Nanobody changes against a Verrucomicrobiae pilus assembly protein

The target is a pilus assembly protein from Verrucomicrobiae: MKHAVLLDTGPLVALLDRRDQWHAWAKDAAKQVRLPWLTTEAILTEACFLLASHSDALKQIEAYASRGAFQLLPLTADALRTALSIMRKYADVPMSFADASLVLNSELQPQASIFTLDSDFSIYRRQDGTPLQLLAPFAA

The starting nanobody, numbered sequentially rather than by an antibody scheme: EVQLVESGGGLVQAGGSLRLFCAASGFTVSDYIIAWLRQAPGKRREWVALINQRGITNYADSVKDRFTISRDNAKNTVSLQMNSLKPEDTAIYFCARWLRRDFDLWGQGTQVTVSS

Folding the sequences together gives this model.
Amino acid sequence: MKHAVLLDTGPLVALLDRRDQWHAWAKDAAKQVRLPWLTTEAILTEACFLLASHSDALKQIEAYASRGAFQLLPLTADALRTALSIMRKYADVPMSFADASLVLNSELQPQASIFTLDSDFSIYRRQDGTPLQLLAPFAA
Amino acid sequence: EVQLVESGGGLVQAGGSLRLFCAASGFTVSDYIIAWLRQAPGKRREWVALINQRGITNYADSVKDRFTISRDNAKNTVSLQMNSLKPEDTAIYFCARWLRRDFDLWGQGTQVTVSS
């Protein structure tokens, strides 16, 4: 059956940009993914920035949003503190705030896989030390 | 200094087989995700196959069951066995190292031409 996911920037960009080398993979992977996509404002900020030169991409994001395709997970004060703590832990990798926003939410949404093209998610760990569950071309 | 060098390209008849090699220097291939990508004339570059640090492999649908990626840690190489080749497999084939969000190191490419 379809998987619940925490949506990262990479697959969203790849899905909406036909020129992306991962476009075909992202389209196929998205067929396996349950809506709504869980994500955060930080991820959408990155995606909208990267797609700013694509005239139809922002329109497509708006269309997805209008259909309720995105469920935005809130950035509470506690979530902010947790995200910054995770970023300090992984300073040498490193970790962006957008990445941290997904990692912290993987604890609250343990059934969801992180839908990503960023191999650094193979390095990050849950609080209990176990690997994150990933939907990615490089993961089993 | 880090480098990837492809070899093994050439001309082959449809239905034939060819094996490509990607030799790495300056780093250990098993520490990274290594991928093969290809670019046909007038088309965009597309991924073909990858192998991760644990030896897990994945393939584009267009080559699944015909191509096999493998890694030889002793020789520090990654190879792509291509069977049942079709004219649409004609392309320049690149190996690349994946780092974080993008490919940070590319080989020069090797031409594969499949005649009908």

Every structure and binding effect described here is predicted by computation, not measured.

1. The candidate is I56V/W98Y, with the starting nanobody as the reference. Binder I56 in CDR2 rests on target A140, and W98 in CDR3 lies against target W22, L117, P137 and F138. The pair is predicted to improve binding greatly and becomes the reference. V56 still meets A140, while Y98 touches target W22, S119 and F138 and hydrogen-bonds to the L117 backbone. Binder R101 also trades its salt bridge with target D118 for one with D20. Tyrosine plausibly helps by adding a hydroxyl while keeping an aromatic ring, but neither change is tested alone.

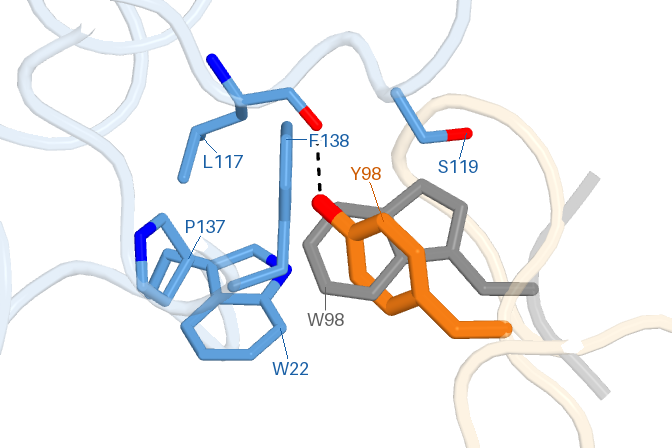
W98Y beside target W22, L117, S119, P137 and F138, with the old side chain gray, the new one orange and target residues blue. Throughout, dashed lines are the polar contacts of just the one model drawn; a bond that most other predictions lack is treated as absent in the text.

2. N58A/R101K alters CDR2 and CDR3. Binder N58 hydrogen-bonds to the backbone of target P137, and R101 pairs with target D20, touches L117 and bonds through its backbone to W22. The modelled interface deteriorates, so the reference stays. A58 only grazes P137, K101 lies against target D118, and binder L37, W47 and W106 pick up target Q21. The lost polar bonds probably outweigh those gains.

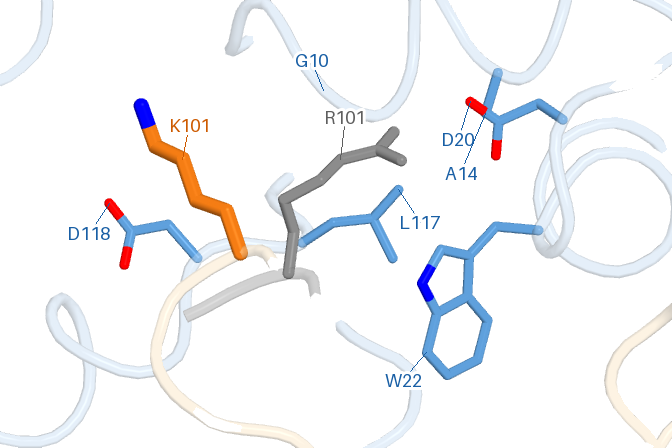
R101K with target D20, W22, L117 and D118.

3. V56I/N58M enlarges the binder residues that touch target A140 and bond to the P137 backbone. It is predicted to impair binding severely, and no reliable binding arrangement emerges. Isoleucine already fitted at 56 in the starting design, so suspicion falls on methionine, which lacks asparagine's hydrogen-bond donor.

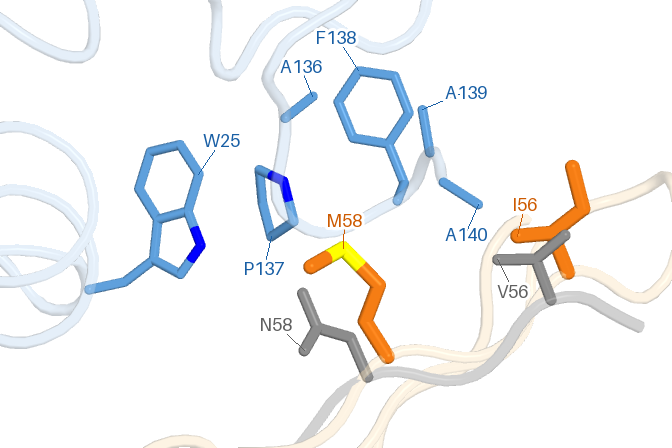
V56I/N58M near target W25 and the A136 to A140 stretch.

4. R101D/D102E changes neighbours in CDR3. Binder R101 engages target D20, W22 and L117, whereas D102 only brushes target Q21. The modelled interface improves, and both changes join the reference. D101 sits against target D118 despite their shared negative charge, and E102 has no lasting contact. Elsewhere, binder L37 meets Q21, W47 forms a backbone hydrogen bond with it, and L50 reaches W22, although Y98 leaves target S119. Removing the long arginine may let the nanobody settle closer. The Q21 contacts also appear in candidate 2, however, so they do not guarantee a gain.

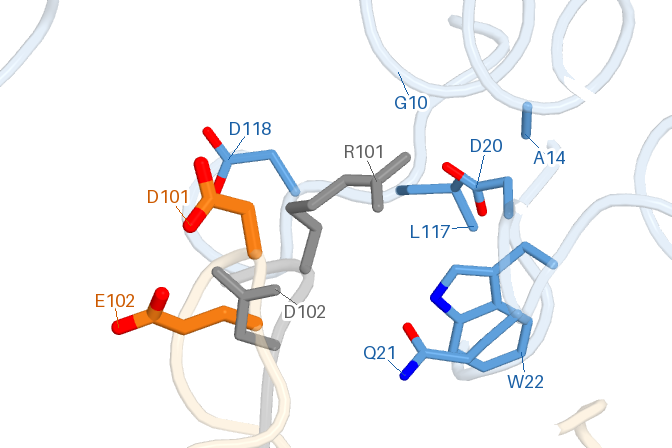
R101D/D102E with target D20, Q21, W22, L117 and D118.

5. R54K/R100G replaces two binder arginines. R54 in CDR2 has no stable partner. R100 in CDR3 forms a salt bridge with target D120, hydrogen-bonds to the V93 backbone and uses its own backbone to hold S119. Predicted binding is essentially unchanged, and the reference is kept. G100 preserves the bonds to S119, and binder Y98 gains packing against target L117. This suggests that the arginine side chain at 100 contributes less than its contacts imply.

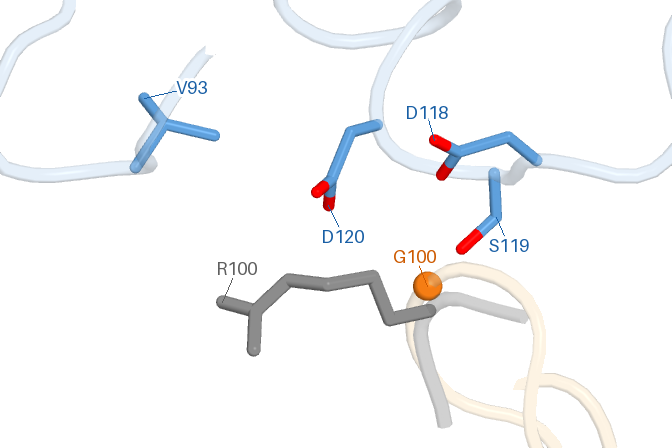
R100G beside target V93, D118, S119 and D120.

6. V56L/N58W puts larger hydrophobic residues where the binder touches target A140 and bonds to the P137 backbone. Predicted binding diminishes sharply, leaving no trustworthy complex to inspect. As in candidates 2 and 3, losing the N58 amide is a likely cost, and tryptophan may also crowd the target's C-terminal loop.

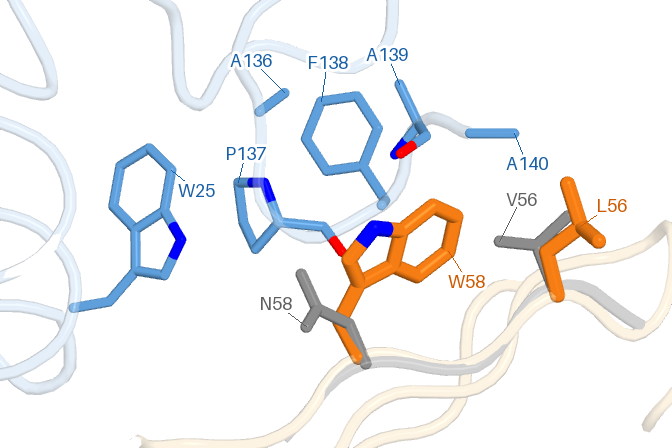
V56L/N58W laid onto the reference pose, near target W25 and A136 to A140.

7. In Y32N/N52S, binder Y32 in CDR1 starts with no persistent contact, while N52 in CDR2 hydrogen-bonds to the backbone of target F138. The candidate is predicted to impair binding. S52 touches F138 without that bond, and N32 finds no steady partner. Binder V56 gains target A139, and Y98 gains contacts with target W22 and L117. Serine may simply be too short to bond where asparagine does.

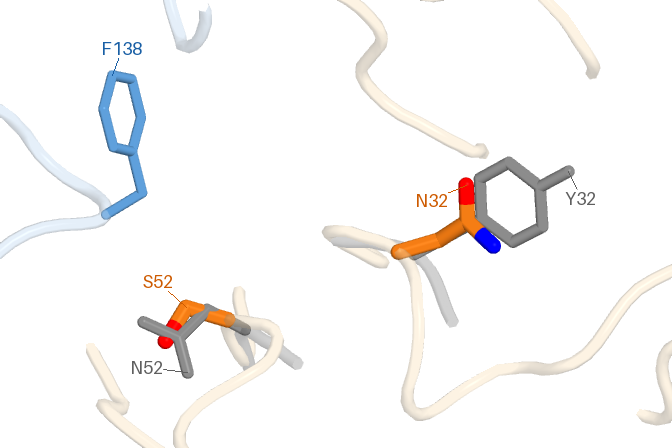
Y32N/N52S with target F138.

8. I33R/R100Y changes binder I33 in CDR1, which leans on target F138, and R100, which engages target V93, S119 and D120. The modelled interface deteriorates badly, and the nanobody cannot be placed with confidence. A long charged side chain may suit the F138 ring less than isoleucine does, though the tyrosine could equally be responsible.

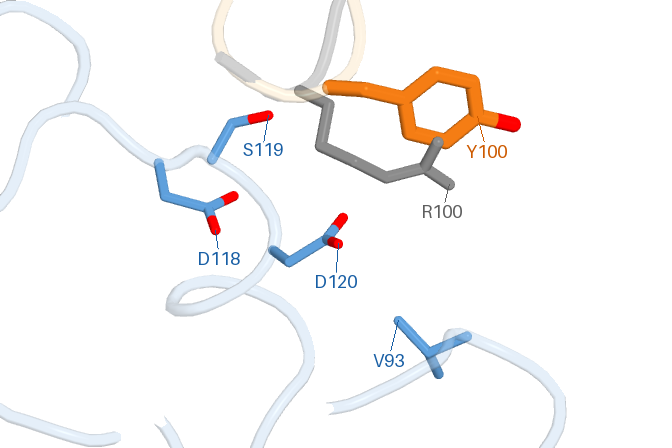
R100Y laid onto the reference pose, beside target V93, D118, S119 and D120.

9. I33K/F103S makes two hydrophobic binder positions polar. I33 contacts target F138, and F103 in CDR3 covers target Q21 and W22. This is predicted to diminish binding greatly, with no dependable pose. Each change removes a nonpolar partner from a target aromatic ring, so either could explain the loss.

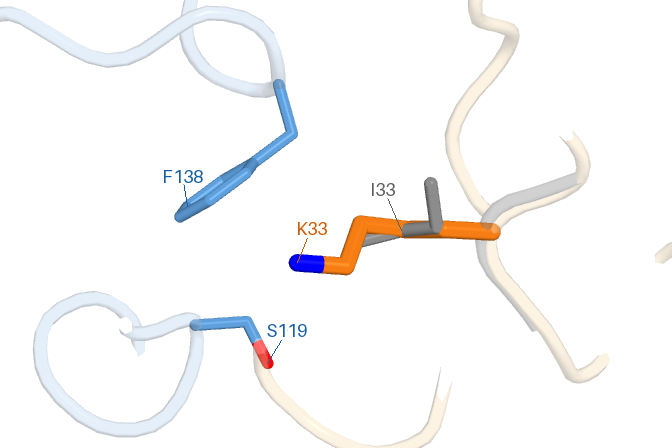
I33K laid onto the reference pose, near target S119 and F138.

10. Y98W/D101R restores two starting residues. Binder Y98 lies against target W22 and F138 and bonds to the L117 backbone, while D101 adjoins target D118. Predicted binding falls steeply. W98 packs much as it originally did, without the hydrogen bond, and R101 forms salt bridges with target D99 and D118. The contacts that binder L37, W47 and L50 gained in candidate 4 disappear. Better charge pairing apparently cannot make up for the lost hydrogen bonds and fit around target Q21 and W22.

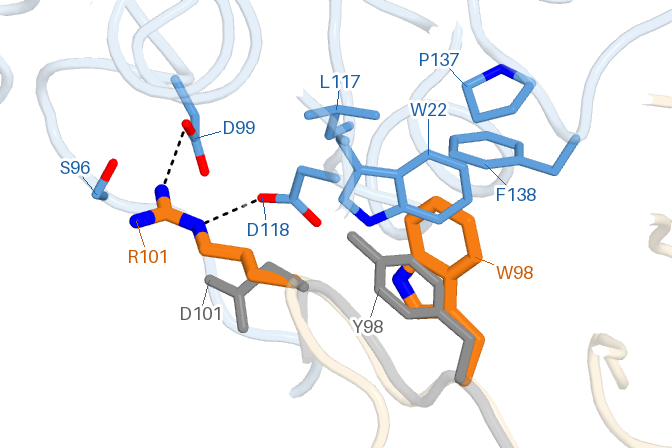
Y98W/D101R with target W22, D99, L117, D118, P137 and F138.

11. N52Y/R100Y introduces tyrosines where the binder bonds to the target's F138 backbone and engages its V93, S119 and D120. The pair is predicted to impair binding heavily, and its placement is uncertain. A bulky ring at 52 probably cannot reproduce asparagine's bond, but its effect cannot be separated from that of R100Y.

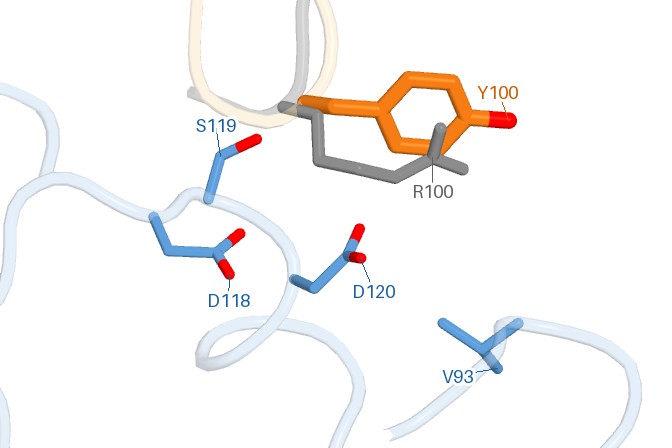
R100Y overlaid on the reference pose, with target V93 and D118 to D120.

12. R54Q/F103A changes binder R54, which has no regular contact, and F103, which rests on target Q21 and W22. The modelled interface deteriorates sharply, and no convincing complex results. Alanine is too small to cover the same surface, making the missing ring the likelier cause, consistent with candidate 9.

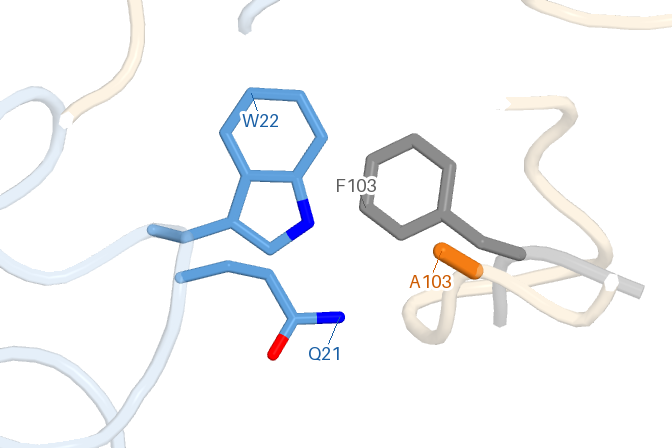
F103A beside target Q21 and W22.

13. R54F/Y98M again alters the unengaged binder R54, now with Y98, the partner of target W22, F138 and the L117 backbone. Binding is predicted to diminish greatly, and the new contacts cannot be read reliably. Methionine has neither ring nor hydroxyl, which could account for the drop, although F54 may contribute.

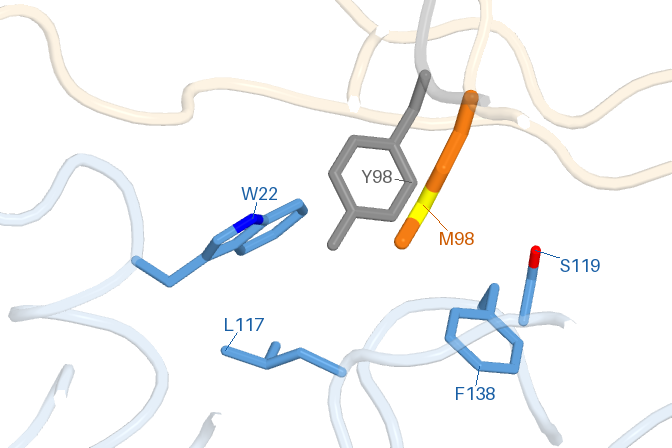
Y98M among target W22, L117, S119 and F138.

14. R100Y/F103E acts on both parts of CDR3's footprint: binder R100 at target V93, S119 and D120, and F103 at target Q21 and W22. It is predicted to impair binding severely, with no settled pose. Burying glutamate against W22 would probably be costly, and R100Y may add to the damage.

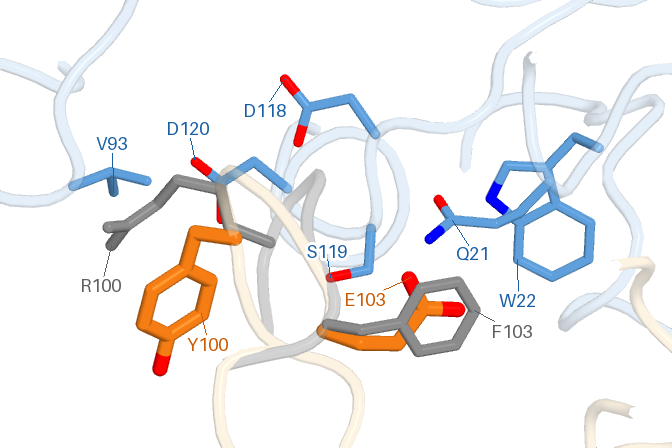
R100Y/F103E laid onto the reference pose, with target Q21, W22, V93, S119 and D120.

15. Y98F/D101F removes the binder hydroxyl near the target L117 backbone and replaces the aspartate beside target D118 with a ring. The modelled interface deteriorates greatly, leaving the geometry unresolved. That fits a role for the Y98 hydrogen bond, but a large nonpolar group at 101 could also sit poorly among the target's acidic residues.

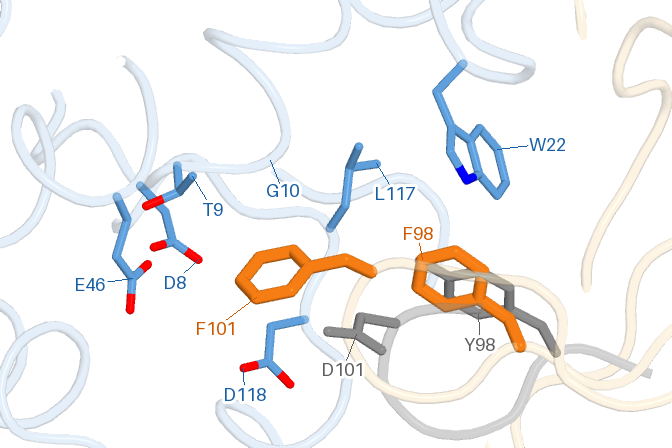
Y98F/D101F with target D8, W22, E46, L117 and D118.

16. I33D/R100Y replaces the binder isoleucine against target F138 and the arginine beside target V93, S119 and D120. Predicted binding drops far below the reference, without a credible pose. Aspartate is probably a poor partner for the F138 ring. Charges of either sign have now fared badly at 33, though always alongside another suspect change.

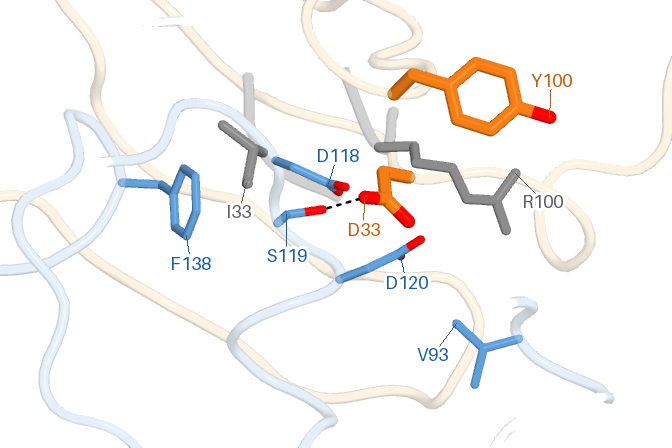
I33D/R100Y with target V93, S119, D120 and F138.

17. R54S/R100Y shortens binder R54, which lacks a stable contact, and replaces R100 at target V93, S119 and D120. It is predicted to diminish binding greatly. Y100 keeps the backbone bonds to S119 and touches D120, but loses the salt bridge and the V93 bond. Glycine loses those too without evident cost in candidate 5, so the contacts do not explain this result. The ring may be awkward here, or the positive charge at 54 may matter indirectly.

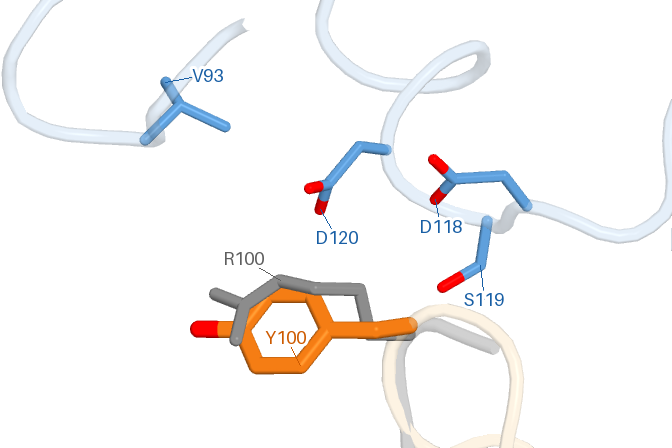
R100Y next to target V93, D118, S119 and D120.

The best design overall is candidate 4, carrying I56V/W98Y/R101D/D102E. It is predicted to bind far better than the starting nanobody, and its interface is modelled with confidence.

Its sequence: EVQLVESGGGLVQAGGSLRLFCAASGFTVSDYIIAWLRQAPGKRREWVALINQRGVTNYADSVKDRFTISRDNAKNTVSLQMNSLKPEDTAIYFCARYLRDEFDLWGQGTQVTVSS

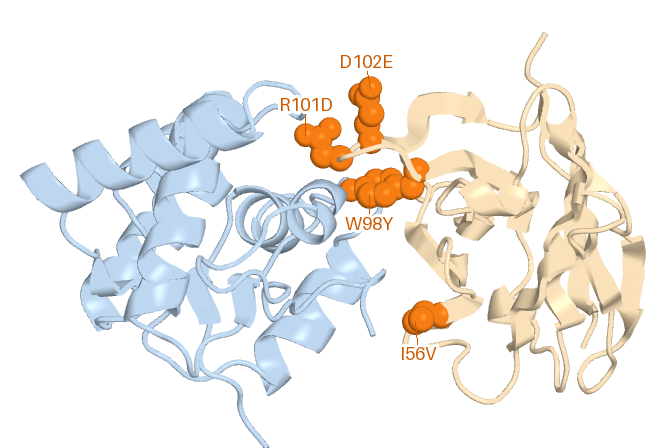
The whole final complex, with the target pale blue, the binder pale orange and the side chains changed from the start as orange spheres.

Against this target, the predictions favor nonpolar cover for its W22 and F138, bordered by hydrogen bonds to its backbone. Binder I33, W47, L50, Y98 and F103 supply the cover, with an aliphatic residue apparently preferred at 33 and an aromatic one at 103. Tyrosine at 98 combines packing with a bond to target L117. Binder asparagines at 52 and 58 suit the backbone of target F138 and P137, and valine at 56 is enough to reach target A140.

In CDR3, the predictions favor a residue at 100 whose backbone can hold target S119, with arginine or glycine tolerated. They also favor D101 together with E102, a pairing that accompanies framework contact with target Q21 despite the nearby like charge. They disfavor charge at binder position 33, replacing either asparagine, losing the ring or hydroxyl at 98, tyrosine at 100, and small or charged residues at 103. Because every change is made in a pair, each of these single-position preferences remains an inference.